Designing a minibinder against an SRPBCC domain protein

The target is an SRPBCC domain-containing protein from Betaproteobacteria. Its binding site combines a helical surface with neighbouring strands and loops.

Target sequence: MTTAPLIVTRSLVSGAPRAALWSVLTEPRHLRQWMQVVPAFPDERPLQAGSLVEWRDVAGQPYLLGRVTRFEPQHRWVMTLHDRSWPRQPEADEVTYGFALSEMADGVRIDFRLGDLAIDPQGQGWHDSYAHSQELERIARLAQALASGPTAQE

Starting binder, 88 residues: NKLKEIIEKGFEAIENDEYDDPDEFINDLKEEVAEKLSPEELLENVREAKEDIKEYIKEAQEMIKKGKNVAKYAELLPYLLWLLKQIQ

Folding the sequences together gives this model.
């Protein structure tokens, strides 16, 4: 019996400016505030093409590697994932985590995609978690705060 | 085991509506684990409670499916899954 794909897609329209949303989506200080599971970042530079991040266990050992393989400034980034616990080597781009921004008449739409999680032994759990996560809401809230305050940069 | 006690208190806190904010809920739970268990103790607790953690995952998934306290259980679920990553 073949396993059905486990792909999460979600979207949310935000009133925040695109530039504020992009800063929130790419800067480690913001990523730490909104990501449901937070990786280690090698430095404080914004994500860019080829950026590497590692999720680490409590002993500090990396178990999941993320690599930004698609990066379109102000528009989109996509990270490929490889977890050491997976029973096989994933195909290129088999499991991706990514965000895209699109202009709408009433704001900026944030599109989120994660998957295919079927390779993970706990993939259904991860799917169910991210299908209901607060990540998009946090992103929108942080971006609105950046855009609204004269002290937002302090 | 201390980890099981903390997680079960977390389920109770959700069901008793002790938090308005899902972020506050999960951050408090993570902080309690980090305060009460060293890394070595956490690993030992996860190993001992592996099957219980799998049952907690199923319970959280069922509550999400029922539409009960979805935001809080959606925060708890990835933490439980992360615990299993510690030993696999």
């Amino acid at each position: 019996m073949t396993t059905a794909p486990l792909i999460v897609t979600r979207s949310l329209v935000s009133g925040a400016p695109r530039a504020a949303l992009w800063s929130v989506l790419t800067e480690p200080r913001h990523l730490r505030q909104w990501m449901q599971v937070v990786p280690a970042f090698p430095d404080e530079r914004p994500l860019q093409a080829g950026s590497l991040v590692e999720w680490r266990d409590v002993a500090g050992q990396p178990y999941l590697l993320g690599r930004v393989t698609r990066f379109e400034p102000q528009h989109r980034w996509v990270m490929t994932l490889h977890d050491r616990s997976w029973p096989r080597q994933p195909e290129a781009d088999e499991v991706t985590y990514g965000f895209a921004l699109s202009e709408m008449a009433d704001g900026v739409r944030i599109d989120f995609r994660l998957g295919d999680l079927a390779i993970d032994p706990q993939g259904q759990g991860w799917h169910d978690s991210y299908a209901h996560s607060q990540e998009l809401e946090r992103i929108a809230r942080l971006a609105q705060a950046l855009a609204s305050g004269p002290t937002a940069q302090e | 085991n201390k980890l099981k006690e903390i997680i079960e208190k977390g389920f109770e806190a959700i069901e008793n509506d002790e938090y308005d904010d899902p972020d506050e809920f999960i951050n408090d739970l993570k902080e309690e684990v980090a305060e009460k268990l060293s890394p070595e103790e956490l690993l030992e607790n996860v190993r001992e409670a592996k099957e219980d953690i799998k049952e907690y995952i199923k319970e959280a998934q069922e509550m999400i499916k029922k539409g009960k306290n979805v935001a809080k259980y959606a925060e708890l679920l990835p933490y439980l899954l992360w615990l299993l990553k510690q030993i696999q």

All structures and binding changes described here are computed predictions, not measurements.

The binder's fourth helix runs along target G125, W126, S129 and H132 and ends near target Y63, D83 and D120. Its third helix covers target V58, and its second faces target R138 and R141. Each step mutates the working design, meaning the best binder so far.

Step 1 is K85->R. This binder lysine, in helix 4, packs against target Y63 and W126, forms salt bridges with D83 and D120, and hydrogen bonds to S85. Predicted binding strength is lower than for the working design, so lysine stays. Arginine keeps Y63 and the D83 bridge but loses W126 and D120. Its broad, flat tip may fit this aromatic and acidic niche less well.

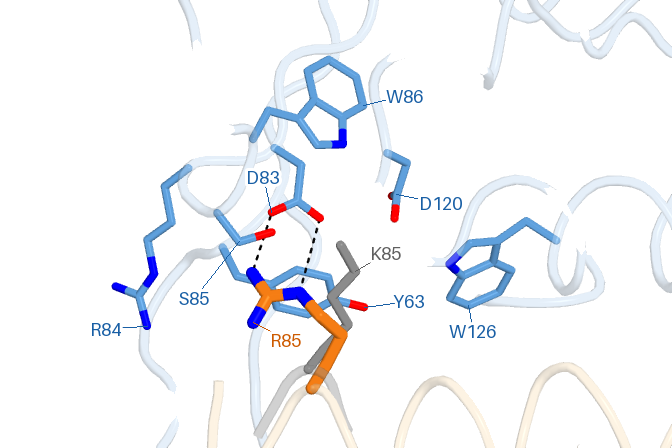
K85->R near target Y63, D83, D120 and W126, with the old side chain gray, the new one orange and target residues blue. Each close-up shows one of several predicted models, with close polar atoms joined by dashes; the text goes by what most predictions agree on, which may be fewer bonds.

Step 2 is Q61->F, in helix 3, where the glutamine hydrogen bonds to target D128. The variant loses predicted affinity and is dropped. Phenylalanine rests against D128 but cannot donate a hydrogen bond, probably a poor exchange beside a carboxylate. Binder V70, L77 and P78 also lose some packing along the target helix.

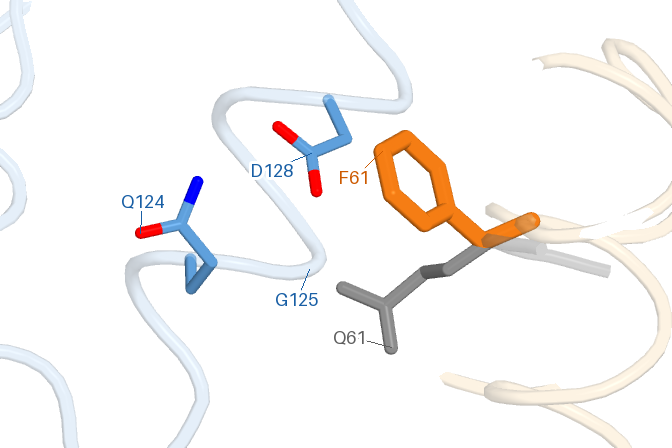
Q61->F beside target Q124, G125 and D128.

Step 3 is Q86->N, late in helix 4. The glutamine touches target D57 and hydrogen bonds to the backbone of V58. The variant is predicted to perform better against the target and becomes the working design. The shorter asparagine only grazes the target, but binder P78 now reaches target W126, and binder W82 hydrogen bonds to the backbone of target R56. The benefit may come from this resettling, although other contacts are lost.

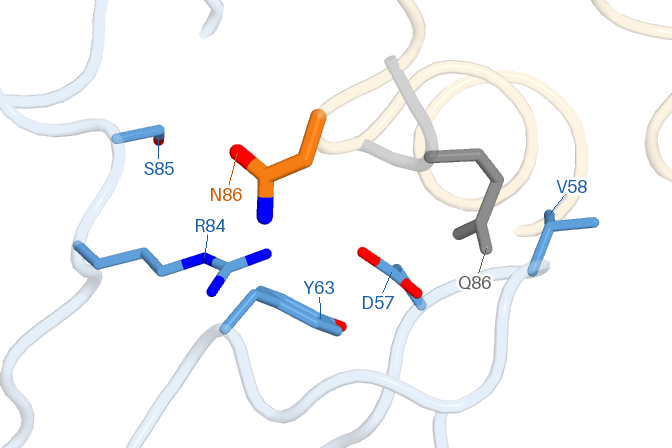
Q86->N among target D57, V58, Y63, R84 and S85.

Step 4 is I87->A, at a helix 4 position with no lasting target contact. Computed affinity falls, and isoleucine stays. Alanine makes no contact either, while binder P78 loses target W126. The contacts offer little explanation, though isoleucine may help support the end of the helix.

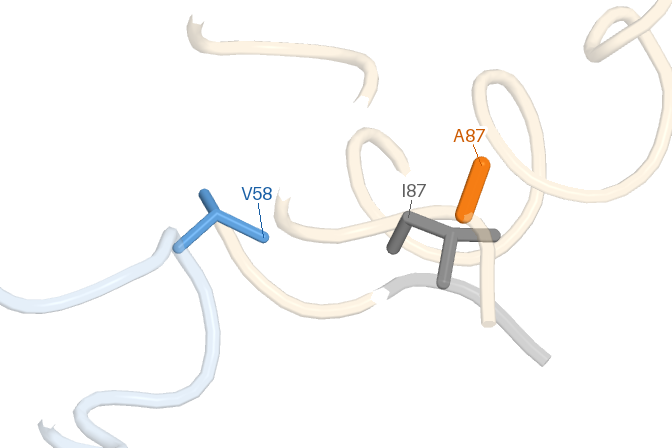
I87->A with target V58.

Step 5 combines L42->V and K85->R. The helix 3 leucine packs against target V58, and the lysine occupies its aromatic and acidic niche. Binding is predicted to be weaker than for the working design, and neither is kept. Valine still touches V58. Arginine bridges both target D83 and D120 this time, yet again misses W126. That shared loss is a plausible weakness of arginine, though valine may contribute here.

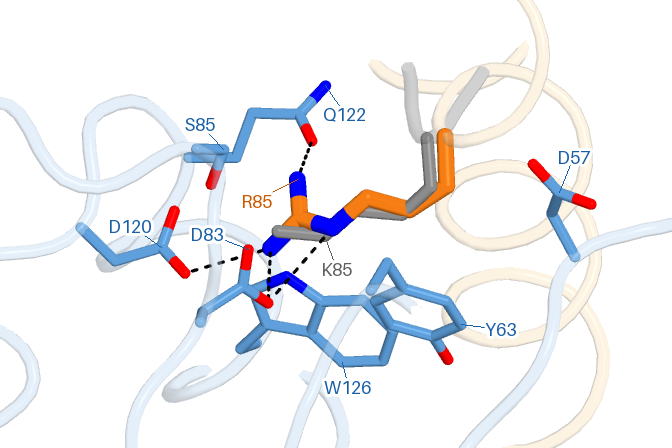
K85->R with target Y63, D83, D120, Q122 and W126.

Step 6 is P78->R, in helix 4, where proline nestles against target Q36, W126 and S129. The variant loses a great deal of predicted affinity and is discarded. The binder docks differently, with the arginine hydrogen bonding to the backbone of target M35 and lying close to target R138. A long, positive side chain probably cannot fit where proline sat.

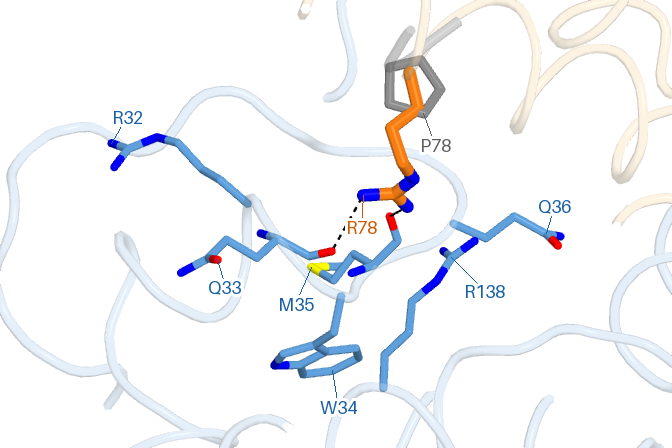
P78->R near target M35, Q36 and R138, with the earlier binder superimposed.

Step 7 pairs A74->G with L77->K, both in helix 4. The alanine packs against target S129 and H132 and makes a backbone hydrogen bond to S129, while the leucine covers target G125 and S129. The variant is predicted to perform far worse, and both are dropped. Glycine loses alanine's contacts, and lysine keeps only S129. Glycine may loosen the helix, and lysine puts charge on a closely packed face, but their effects cannot be separated.

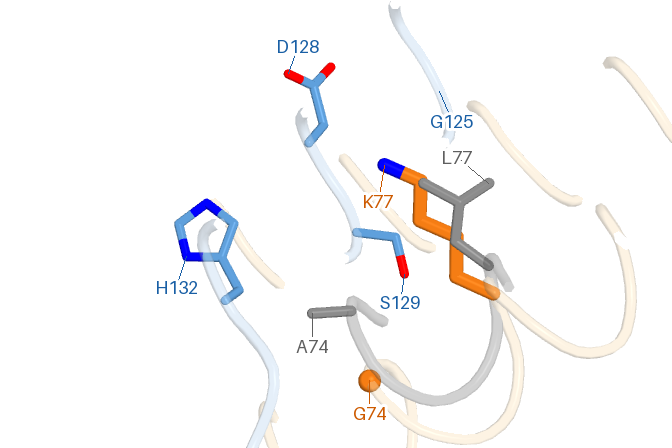
A74->G and L77->K facing target G125, D128, S129 and H132.

Step 8 is L81->H. This helix 4 leucine lies against target Q122, G125 and W126. Modelled affinity falls sharply, so leucine stays. Histidine retains Q122 and W126 but leaves G125, and binder Q61 loses its bond to target D128. Glycine leaves a shallow hollow on the target helix, which a nonpolar, branched side chain probably fills better than a polar ring.

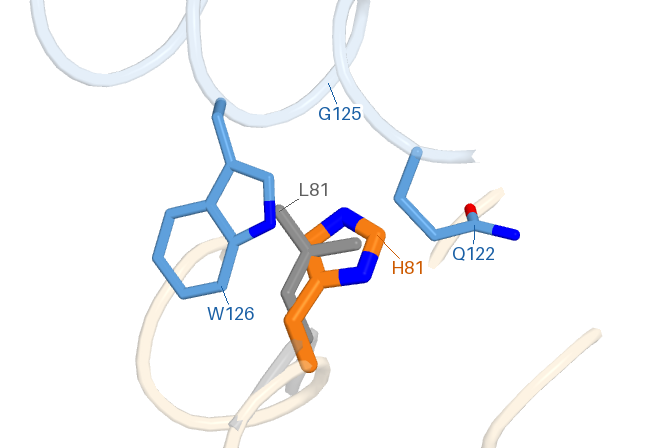
L81->H against target Q122, G125 and W126.

Step 9 is A74->H, replacing the alanine that sits against target S129 and H132. Predicted binding strength is far below that of the working design, and the mutation is dropped. Histidine touches H132 but loses both the packing and the backbone hydrogen bond with S129. Binder V70 and L77 lose contacts too, suggesting that the ring wedges the two helices apart.

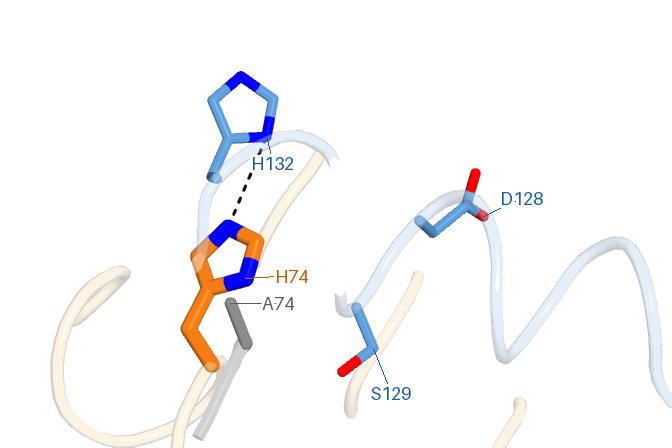
A74->H beside target D128, S129 and H132.

Step 10 combines L81->W and W82->K in helix 4. The leucine covers target Q122, G125 and W126. The tryptophan packs against target D57, V58 and Y63 and hydrogen bonds to the backbone of R56. The variant loses much of its predicted affinity, and neither is kept. The new W81 retains leucine's partners and adds a hydrogen bond to Q122, but K82 only brushes the target, and binder K85 loses target D120. Crowding at 81, lost packing at 82, or both could be responsible.

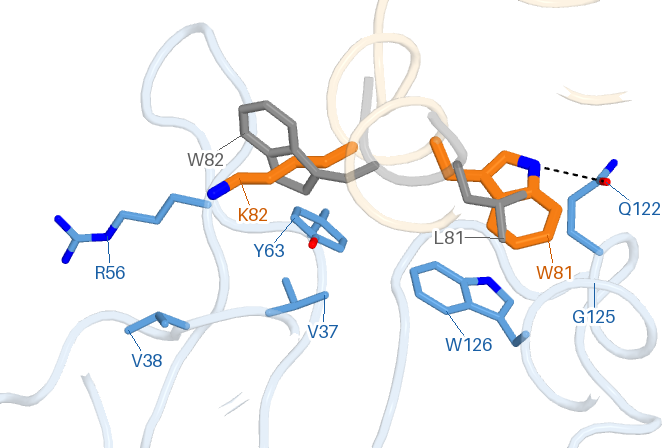
L81->W and W82->K with target R56, Y63, Q122, G125 and W126.

Step 11 pairs P78->H with L83->N in helix 4. The proline contacts target Q36, W126 and S129, whereas the leucine just grazes target V58. The variant is predicted to perform far worse and is set aside. No reliable bound arrangement emerges, so there are no new contacts to interpret. Histidine may crowd position 78, or asparagine may weaken the binder's own packing.

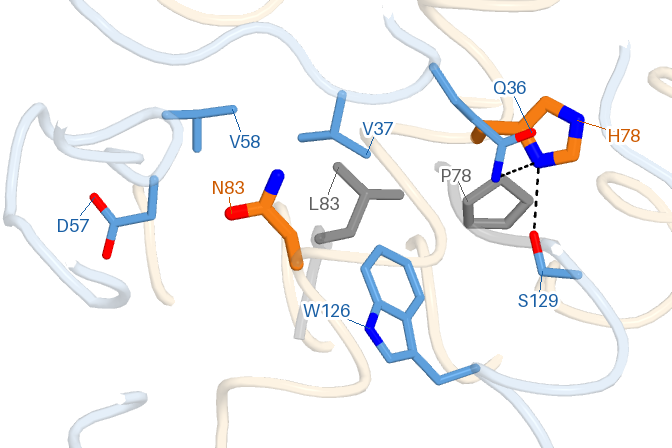
P78->H and L83->N with target Q36, V58, W126 and S129.

Step 12 is E75->K, at a helix 4 glutamate that forms a salt bridge with target R138. Predicted affinity falls steeply, and glutamate stays. Lysine finds no stable partner, the binder shifts, and binder L43 and K85 lose packing on target V58 and W126. Reversing the charge probably turns an anchoring attraction into repulsion.

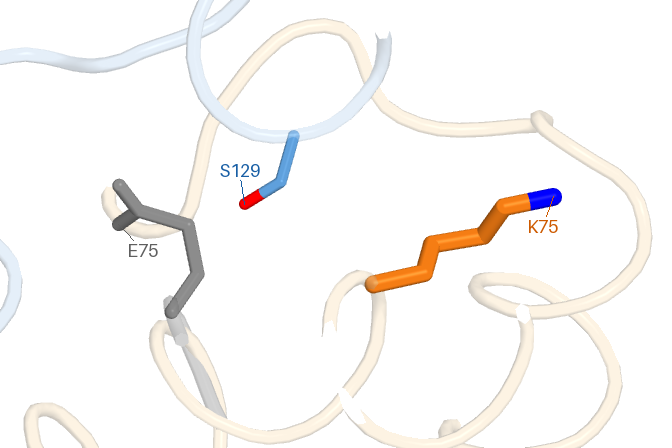
E75->K with target S129, with the earlier binder superimposed.

Step 13 is D23->R. This helix 2 aspartate forms salt bridges with target R138 and R141. Binding is expected to be much weaker than for the working design, so aspartate stays. The binder adopts another orientation, with the new arginine against R138 and both bridges gone. As in step 12, this positive patch appears to resist a positive partner.

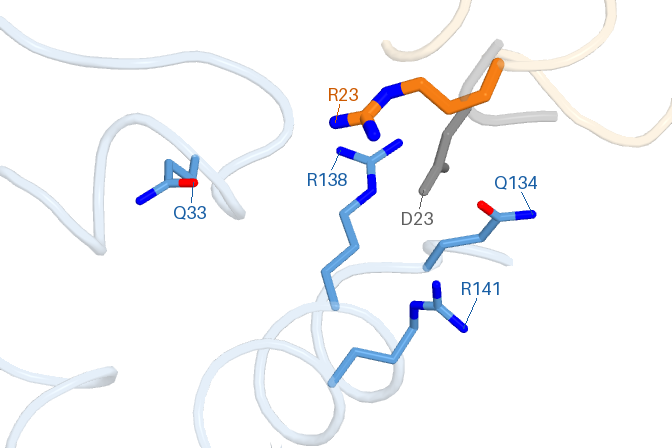
D23->R near target Q134, R138 and R141.

Step 14 combines K65->E and P78->G. The helix 3 lysine has no persistent target contact, and the proline packs against target Q36, W126 and S129. The variant gains predicted affinity, and both mutations join the working design. E65 also stays clear of the target, while G78 makes a backbone hydrogen bond to S129. Binder P22 and P39 pick up target Q134 and V58, although binder W82 loses several contacts. Glycine may allow a closer approach, consistent with the trouble larger residues meet at 78, but neither mutation is tested alone.

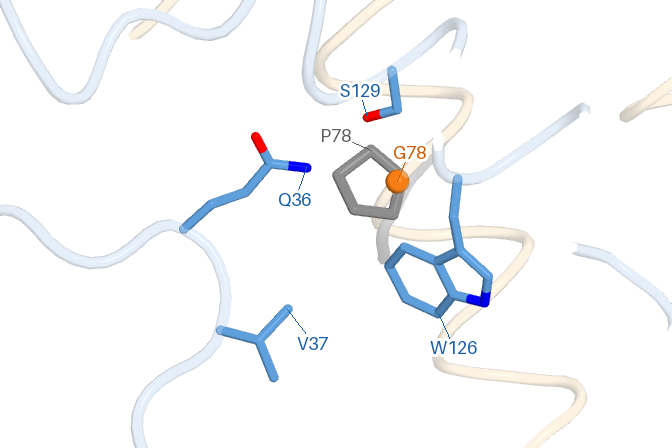
P78->G with target Q36, V37, W126 and S129.

Step 15 pairs A74->S with N86->Q. The alanine sits against target S129 and H132. The asparagine by now touches target D57 and V58 and hydrogen bonds to the V58 backbone. The variant is predicted to perform on par with the working design, which is retained. Serine reproduces alanine's contacts, probably because it is nearly as small, and glutamine keeps the V58 hydrogen bond. Asparagine's earlier advantage may therefore depend on its surroundings.

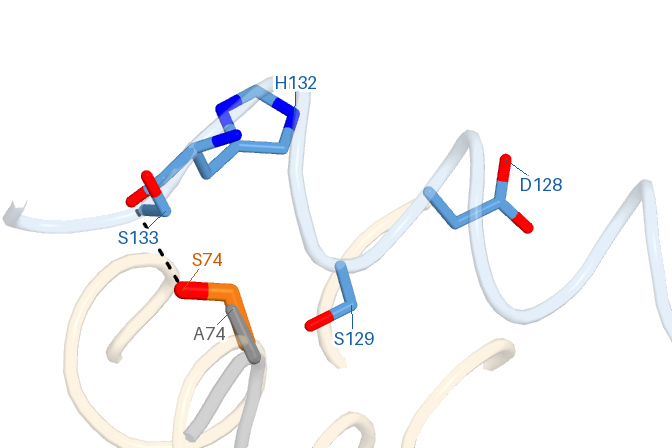
A74->S beside target D128, S129, H132 and S133.

Step 16 combines D23->P and L84->Y. The aspartate bridges target R138 and R141, and the helix 4 leucine only skims target Q122. Computed affinity stays about level, and neither is adopted. Proline packs against target Q134 and R138, tyrosine packs against Q122, and binder D21 forms a salt bridge with R141. These gains may offset the lost bridges, so aspartate at 23 seems replaceable when another acid is nearby.

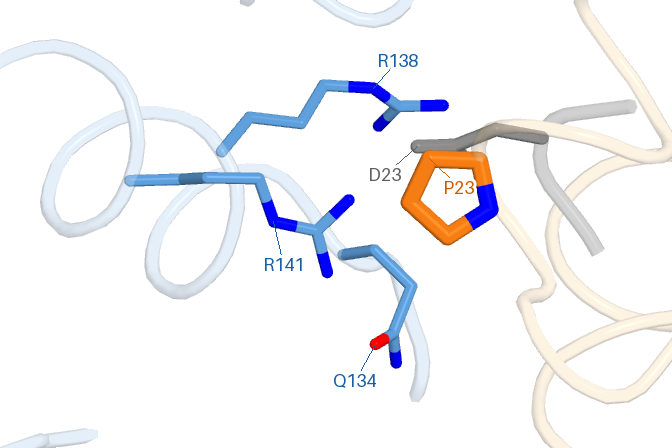
D23->P with target Q134, R138 and R141.

Step 17 is K30->N, in helix 2, where the lysine lightly touches target Q36. Predicted binding strength is about level with the working design, so lysine stays. Asparagine has no regular target contact, and binder W82 regains target Y63. The position seems too peripheral for this exchange to matter.

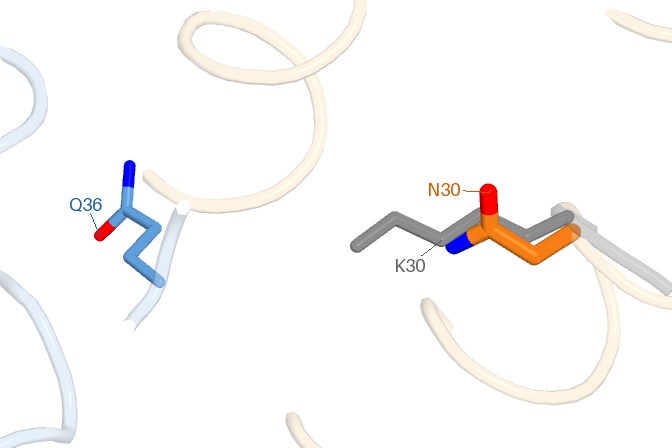
K30->N near target Q36.

The best design overall comes from step 14. It carries K65->E, P78->G and Q86->N, and is predicted to bind better than the starting design, with a confidently modelled interface.

Final binder: NKLKEIIEKGFEAIENDEYDDPDEFINDLKEEVAEKLSPEELLENVREAKEDIKEYIKEAQEMIEKGKNVAKYAELLGYLLWLLKNIQ

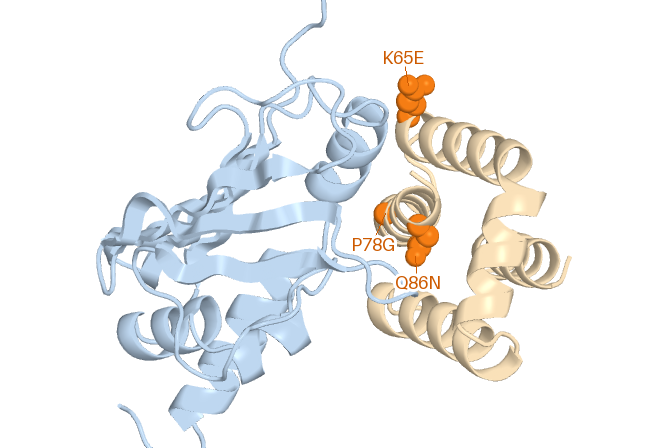
The whole final complex, with the target pale blue, the binder pale orange and side chains that differ from the start as orange spheres.

For this target, the predictions favor a closely fitting fourth helix. Binder positions 74 and 78, facing target S129, suit small residues: alanine or serine at 74, and glycine at 78, at least alongside E65. Leucines at 77 and 81 provide nonpolar cover around target G125. Lysine is preferred to arginine at 85, where it joins packing on target Y63 and W126 with salt bridges to D83 and D120.

Around that core, the predictions favor glutamate at binder 75 and an acid at or near 23, facing target R138 and R141. They also favor a hydrogen bond donor at 61 for target D128, a small amide side chain at 86, and isoleucine over alanine at 87. Nonpolar residues at binder 39, 42 and 43 cover target V58. The changes to avoid are positive charge at 23 or 75, bulk at 74 or 78, and a polar ring at 81.